Target, a glyoxalase-like domain protein from Planctomycetota: MKLHHIGVPVKEKMPDMMNFEPIKCWATDPETTPGRVEYLFFEPGSPITEPVTSVPHLAYRVDNFQEAIQGKQCVVGPMEVVPGLWIGFFWEDGNLIEYHEVPKA

Starting binder, a nanobody: QVQLVESGGGLVQAGGSLRLSCAASGSISSYLILGWYRQAPGKQRELVAAIYILSDRTYADSVKGRFTLSRDNAKNTVYLQMNSLKPEDTAVYYCNVERTREYWGQGTQVTVSS

A model of the two together, with the target as the first chain:
């Protein structure tokens, strides 16, 4: 399990953001920033709600989403954004944690 | 309607490098998946590298550490930097993007000789 990004919600869209249309969100690319920071702007009507829209989170890519989330307290999601792409947000030890799985090749 | 045009393929000696480019006719900032596939003669098309909706990158095991996928949103272009090329990398390389539907380029030939 490897840290993918540190998500930081912002109140305005930034010029270099990509549109994650199925979740009504714009995000910068953490690959291009020190510390893997991902700035996030959530459009009105996004399925991603508080606390995610106001609280920074740590995001982990996992190989098996259902195994990773067992016994954890979900606060947003879980949801299958597109086939094979899972995301969910959880409170763990006072931190907001995202797990996600991407489609297999 | 998105058109994709690949370039940068060619003939190269084993151990060499090539950089593939995929120019899109429209903005790439709202695609769900941006990636490269390849197909060798008589084989199924296989994923080489992709950027998914959450900015995750995935590489085929056979190319990890040798290939690097990148993008330039201002130029609507996706790149594949291919280093330490092997004869096994010989294939037609296709750019692929997915939004509401999939779009494919025409392909660019990469040939790696011994």
């Amino acid at each position: 399990m490897k840290l993918h990004h540190i998500g930081v919600p912002v109140k305005e869209k930034m010029p270099d953001m990509m549109n994650f249309e199925p979740i009504k969100c714009w995000a910068t690319d953490p690959e291009t920033t020190p510390g893997r920071v991902e700035y996030l702007f959530f459009e009105p009507g996004s399925p991603i709600t508080e606390p995610v829209t106001s609280v920074p989170h740590l995001a982990y890519r996992v190989d098996n989403f259902q195994e990773a989330i067992q016994g954890k307290q979900c606060v947003v999601g879980p949801m299958e954004v597109v086939p094979g792409l899972w995301i969910g947000f959880f409170w763990e030890d006072g931190n907001l944690i995202e797990y996600h799985e991407v489609p297999k090749a | 309607q998105v058109q994709l045009v690949e370039s940068g393929g060619g003939l190269v000696q084993a151990g060499g490098s090539l950089r593939l480019s995929c120019a899109a006719s429209g903005s790439i900032s709202s695609y769900l998946i941006l990636g490269w596939y390849r197909q060798a003669p008589g084989k199924q098309r296989e994923l080489v590298a992709a950027i998914y909706i959450l900015s995750d990158r995935t590489y085929a095991d056979s190319v990890k550490g040798r290939f690097t996928l990148s993008r330039d949103n201002a130029k609507n272009t996706v790149y594949l930097q291919m280093n330490s090329l092997k004869p096994e990398d010989t294939a037609v390389y296709y750019c692929n993007v997915e939004r509401t539907r999939e779009y494919w380029g025409q392909g660019t030939q990469v040939t790696v000789s011994s």

The site spanned target strands (including H4, F20, R61, V82, L85 and H100), a helix (P30, E31) and loops (including E21, D29 and V102 to A105). The nanobody met it mainly through CDR2. Numbering runs sequentially along each chain, not by an antibody scheme. All structures and binding effects here were computed; none were measured.

## Design 1: S30K + D56S

Binder S30, in CDR1, grazed target N19. D56, in CDR2, hydrogen-bonded to target H4 and H100, lay against V102 and formed a salt bridge with R61. The modelled interface improved, and this design became the parent. K30 rested on target E21, while S56 hydrogen-bonded to R61 and H100. A negative charge at 56 thus appeared dispensable, though neither substitution could be credited separately.

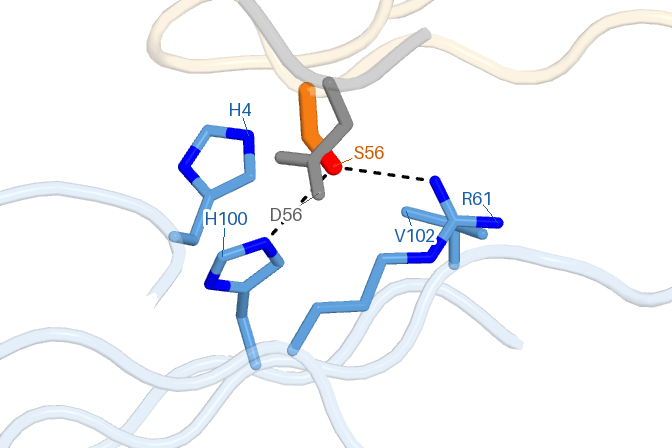
D56S beside target H4, R61, H100 and V102, with the old side chain gray, the new one orange and target residues blue. Throughout, dashed lines are the polar contacts of just the one model drawn; some don't hold up in repeat predictions, and the text doesn't count them.

## Design 2: R57K

R57, in CDR2, formed a salt bridge with target D29, touched E31 and hydrogen-bonded through its backbone to R61. The substitution was predicted to impair binding severely, and the parent stayed. No reliable pose emerged. Lysine keeps the charge, but perhaps could not replace arginine's broader hydrogen-bonding group in this setting.

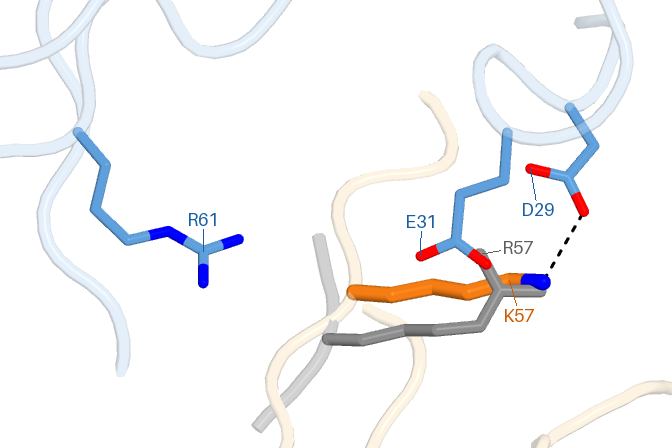
R57K with target D29, E31 and R61.

## Design 3: L54M

L54, in CDR2, lay against target F20, I23 and E38. Predicted binding was essentially unchanged, so leucine remained. M54 reached target H5, I87 and H100 instead, while binder residues 29, 53 and 56 lost some contact. Gains and losses may have cancelled.

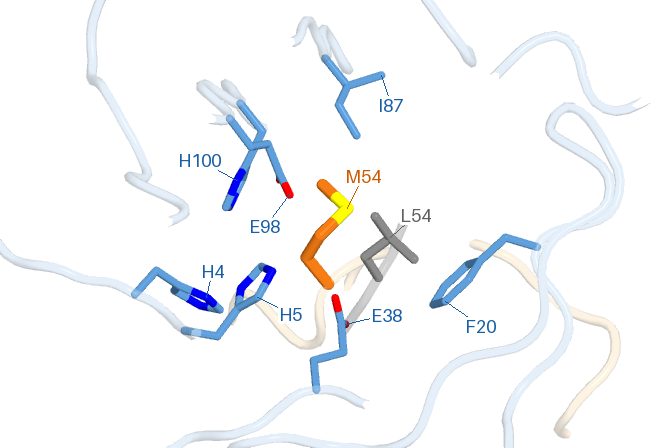
L54M among target H5, F20, I87 and H100.

## Design 4: E98Y

Binder E98, in CDR3, had no consistent contact with the target. This design was more likely to bind, by the model, and became the parent. Y98 settled against target V82, whose nonpolar surface probably suited an aromatic ring better than a carboxylate.

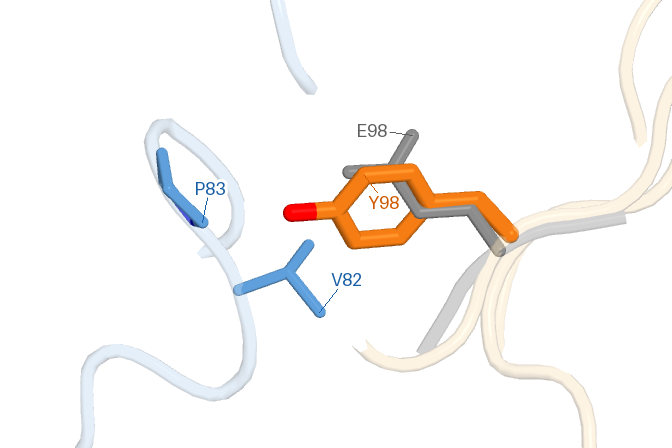
Binder E98Y near target V82 and P83.

## Design 5: Y52M + S55G

In CDR2, Y52 leaned on target V102 and P103, and S55 on P30. The modelled interface deteriorated sharply, and both substitutions were dropped. The binder had no dependable placement. Losing the ring, loosening the loop with glycine, or both could have been responsible.

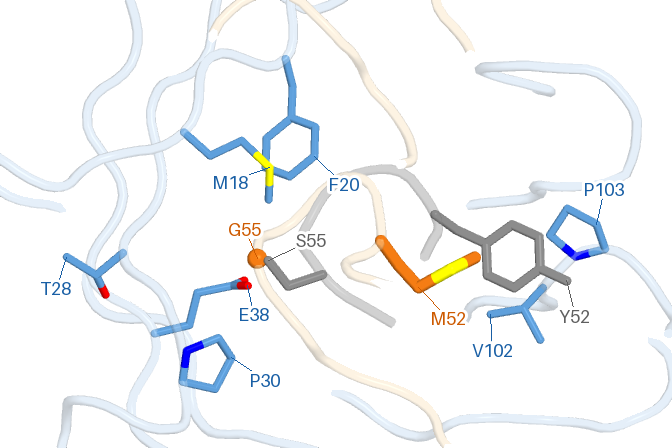
Y52M + S55G with target P30, V102 and P103.

## Design 6: I53L + R57K

I53, in CDR2, touched target F20, I23 and L85, and R57 still paired with D29. Together the substitutions were predicted to improve binding, giving a new parent.

L53 nestled among target F20, V81, V82 and L85. K57 formed a salt bridge with E31 and kept the backbone bond to R61. Elsewhere, binder Y52 gained target L85, while Y98 lost V82 and T58 lost its bond to R61. Since R57K had fared badly in design 2, its effect seemed to depend on context, which now included L53 and Y98.

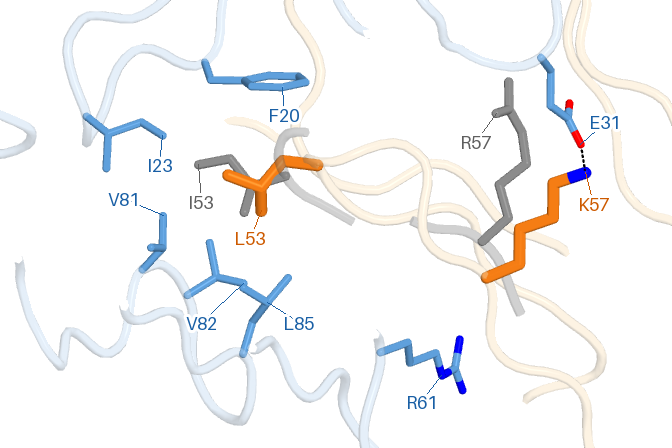
I53L + R57K with target F20, E31, R61, V81, V82 and L85.

## Design 7: L53D

L53 occupied the patch formed by target F20, V81, V82 and L85. With aspartate, the design was far less likely to bind, by the model, and was discarded. No credible complex formed, probably because burying a charge among nonpolar side chains costs hydration without supplying a partner.

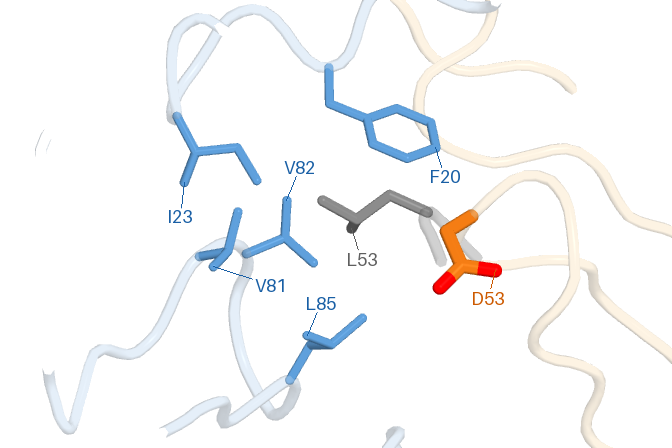
L53D laid onto the parent's pose, near target F20, V81, V82 and L85.

## Design 8: Y31F

Y31, in CDR1, made no lasting target contact. The modelled interface held steady, and the parent was retained. F31 also stayed clear of the target, so the hydroxyl apparently mattered little.

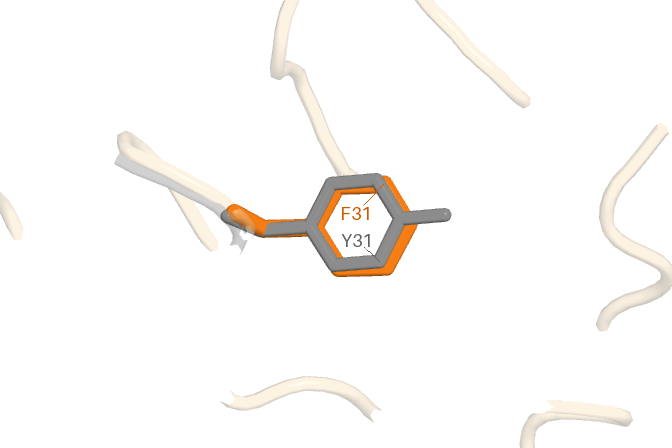
Y31F, with no target residue close enough to draw.

## Design 9: Y52W + S56A

Y52 lay on target L85, V102 and P103, while S56 hydrogen-bonded to R61 and H100. Predicted binding fell steeply, and the pair was rejected. The pose was uncertain. Tryptophan may have been too bulky, and alanine lacks the bonding hydroxyl, but these effects could not be separated.

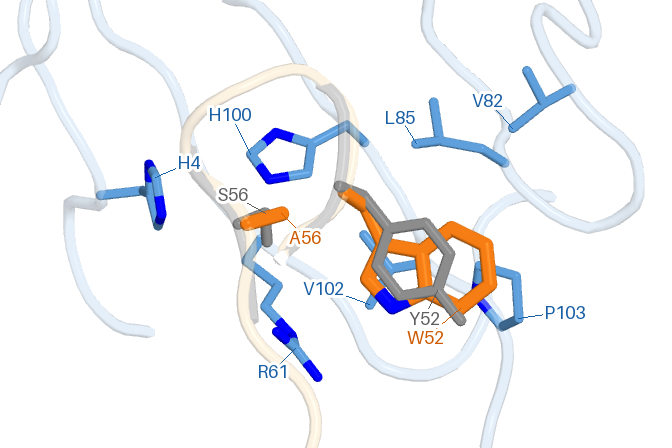
Y52W + S56A laid onto the parent's pose, near target R61, L85, H100, V102 and P103.

## Design 10: Y52M + S56T

These substitutions replaced the same ring on target L85, V102 and P103, and the same serine bonded to R61 and H100. The modelled interface deteriorated greatly, leaving the parent in place. No trustworthy pose was found. Threonine retains a hydroxyl, so its extra methyl or the missing ring at 52 may have been the obstacle.

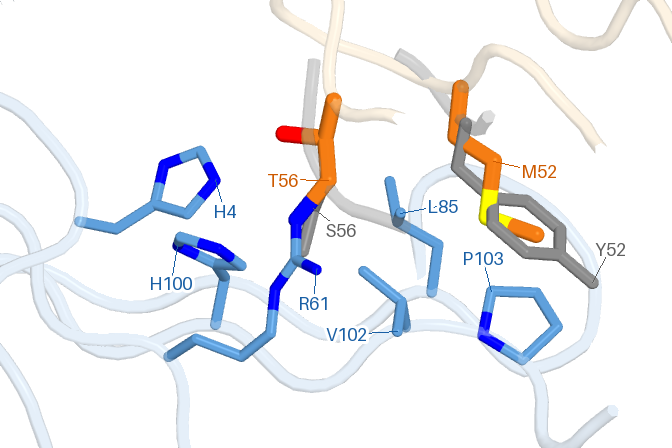
Y52M + S56T with target R61, L85, H100, V102 and P103.

## Design 11: S56G

Here only S56, the partner of target R61 and H100, was replaced. Binding became much less likely, by the model, and serine stayed. The binder found no settled position. Both aspartate and serine had offered hydrogen bonds here; glycine's lack of a polar side chain, or its flexibility, plausibly explained the loss.

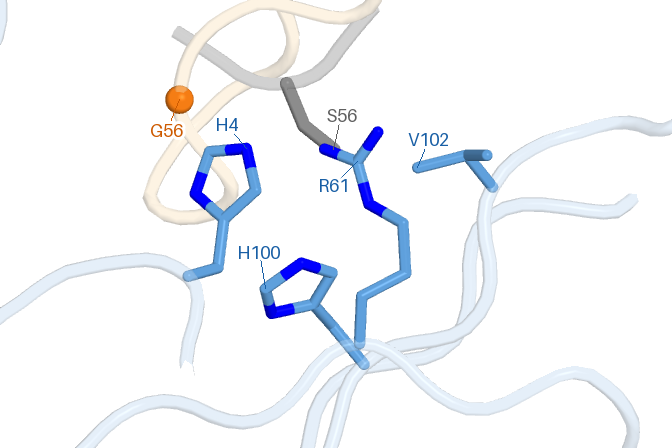
S56G near target H4, R61, H100 and V102.

## Design 12: L53V

L53 spanned target F20, V81, V82 and L85. Valine was predicted to impair binding and was not kept. V53 still touched F20 and L85 but missed V81 and V82, suggesting that nonpolar character needed sufficient reach as well.

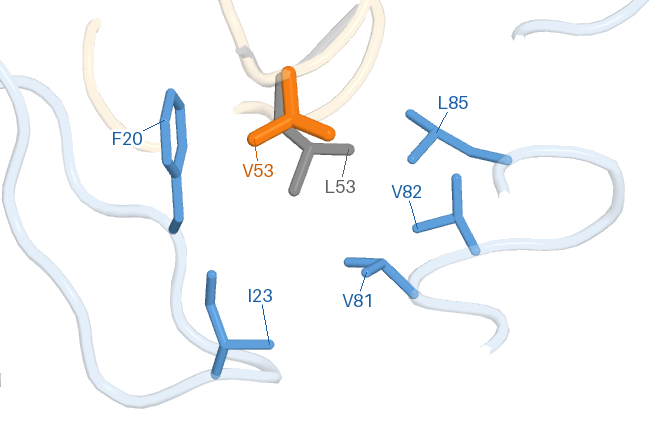
L53V with target F20, V81, V82 and L85.

## Design 13: L54M

In the current parent, L54 contacted target F20, I87 and H100. The modelled interface improved, and methionine was carried forward.

M54 touched target H5, I87 and H100. Binder L32 gained F20, and I33 and Y98 gained V82, although L53 lost V82 and S55 lost a backbone bond to H4. M54 had the same partners in design 3, where it made no difference, so the benefit may have come from how its neighbours settled.

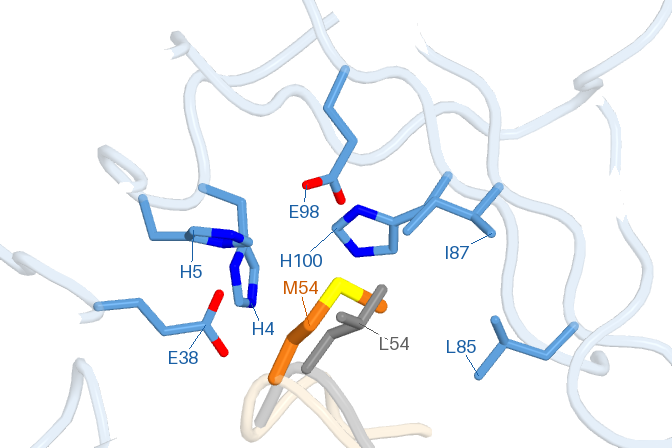
L54M among target H5, I87 and H100.

## Design 14: S29M + K57N

S29, in CDR1, touched target M18 and shared a backbone hydrogen bond with N19. K57 paired with target E31. The substitutions were predicted to impair binding heavily and were set aside. No convincing pose remained. Asparagine could not sustain the salt bridge, and methionine may have crowded the backbone pairing.

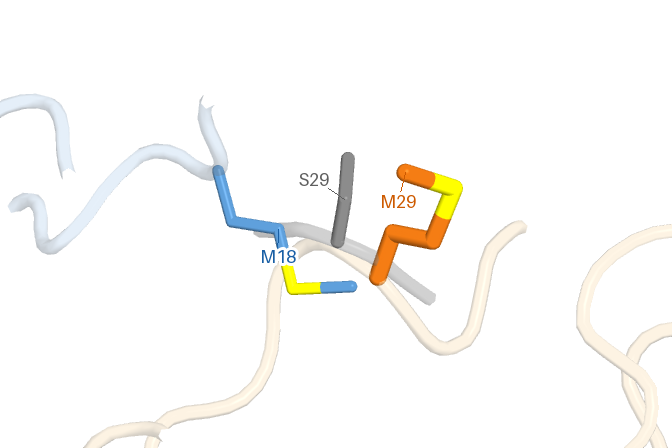
S29M beside target M18.

## Design 15: R99K

R99, in CDR3, formed a salt bridge with target E21. The design was about as likely to bind, by the model, and arginine stayed. K99 kept the bridge, suggesting that either positive side chain served.

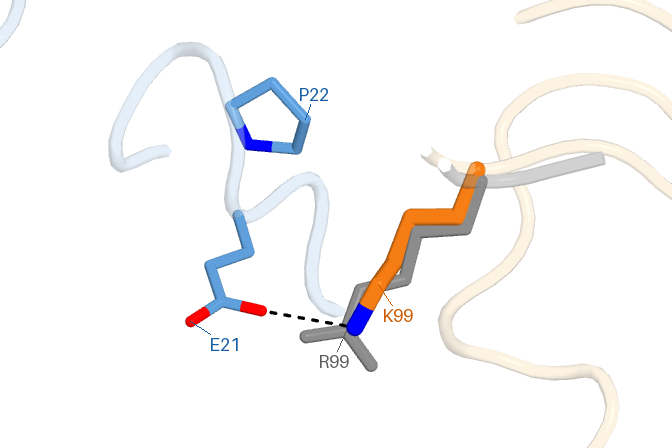
R99K near target E21 and P22.

## Design 16: L32V + L53G

L32, in CDR1, covered target F20, P22 and V82, while L53 touched F20, V81 and L85. A large deterioration of the modelled interface followed, and the parent stood. The complex could not be placed reliably. Shortening both leucines probably left the patch around F20 underfilled.

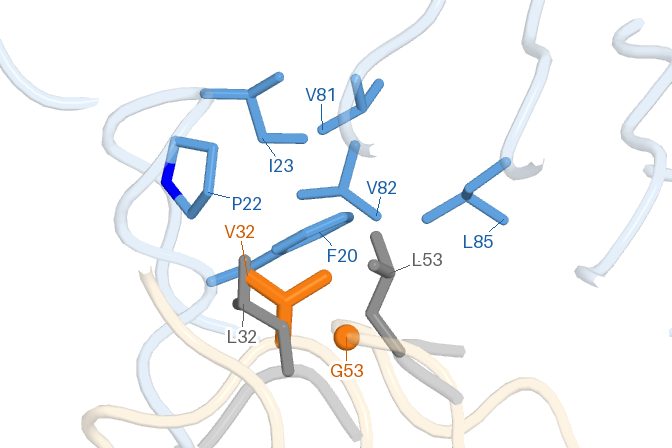
L32V + L53G with target F20, P22, V81, V82 and L85.

## Design 17: Y52R + T58V

Y52 rested on target L85, V102 and P103. T58, in CDR2, hydrogen-bonded to the P103 backbone and touched K104 and A105. Predicted binding suffered badly, and neither substitution was kept. No firm pose resulted. Arginine brought charge to a nonpolar surface and valine removed a hydroxyl; either could have contributed.

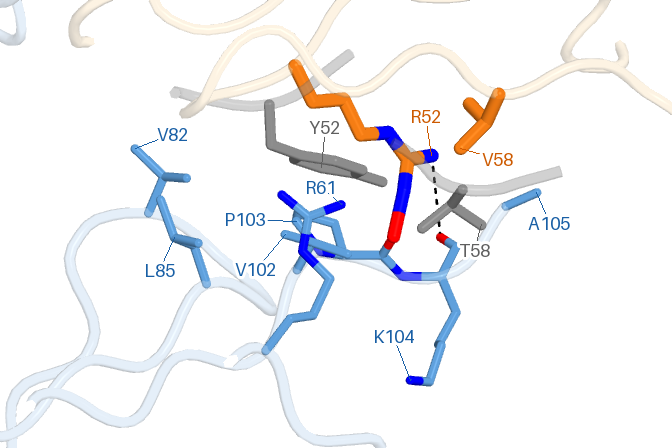
Y52R + T58V with target L85 and V102 to A105.

## Design 18: L53N + R99L

L53 sat against target F20, V81 and L85, and R99 paired with E21. The model made this design far less likely to bind, and it was rejected. Its placement was unreliable. A polar amide on the nonpolar patch and a lost salt bridge were both plausible causes.

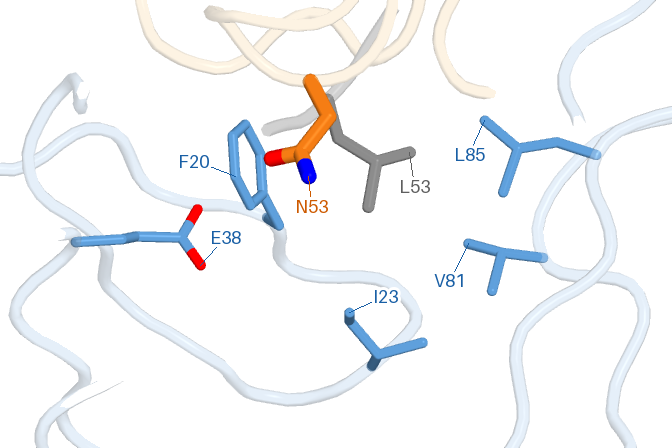
L53N laid onto the parent's pose, near target F20, V81 and L85.

## The resulting binder

Design 13 was the best overall, carrying S30K + I53L + L54M + D56S + R57K + E98Y. It had a confidently modelled interface and was far more likely to bind than the start, by the model.

Its sequence: QVQLVESGGGLVQAGGSLRLSCAASGSISKYLILGWYRQAPGKQRELVAAIYLMSSKTYADSVKGRFTLSRDNAKNTVYLQMNSLKPEDTAVYYCNVYRTREYWGQGTQVTVSS

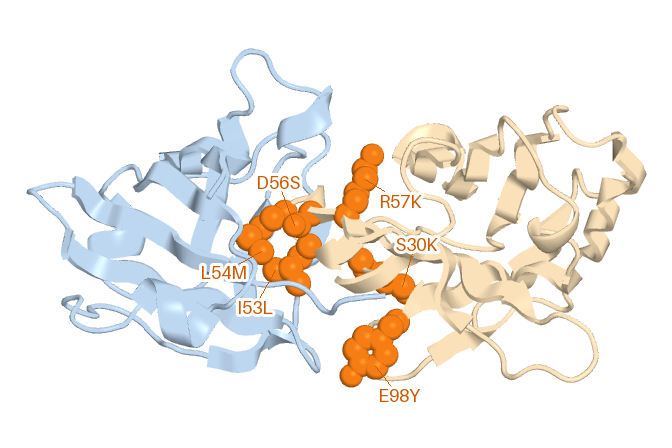
The final complex, with the target pale blue, the binder pale orange and side chains that differ from the start as orange spheres.

## What this target wants

The predictions favored nonpolar cover over target F20, V81, V82 and L85, supplied by binder L32, L53 and Y98. Methionine at 54, reaching target H5, I87 and H100, helped only in the later parent. Binder Y52 lay across target L85, V102 and P103; every design replacing it fared badly, though always alongside another substitution.

Around that core, the predictions favored a small hydrogen-bonding residue at binder 56, facing target R61 and H100. The best design also placed positive side chains at 57 and 99, opposite target E31 and E21. Lysine and arginine were interchangeable at 99, but the choice at 57 depended on context.

The clearest things to avoid, by the model, were a negative charge or a shortened side chain at binder 53, and glycine at 56.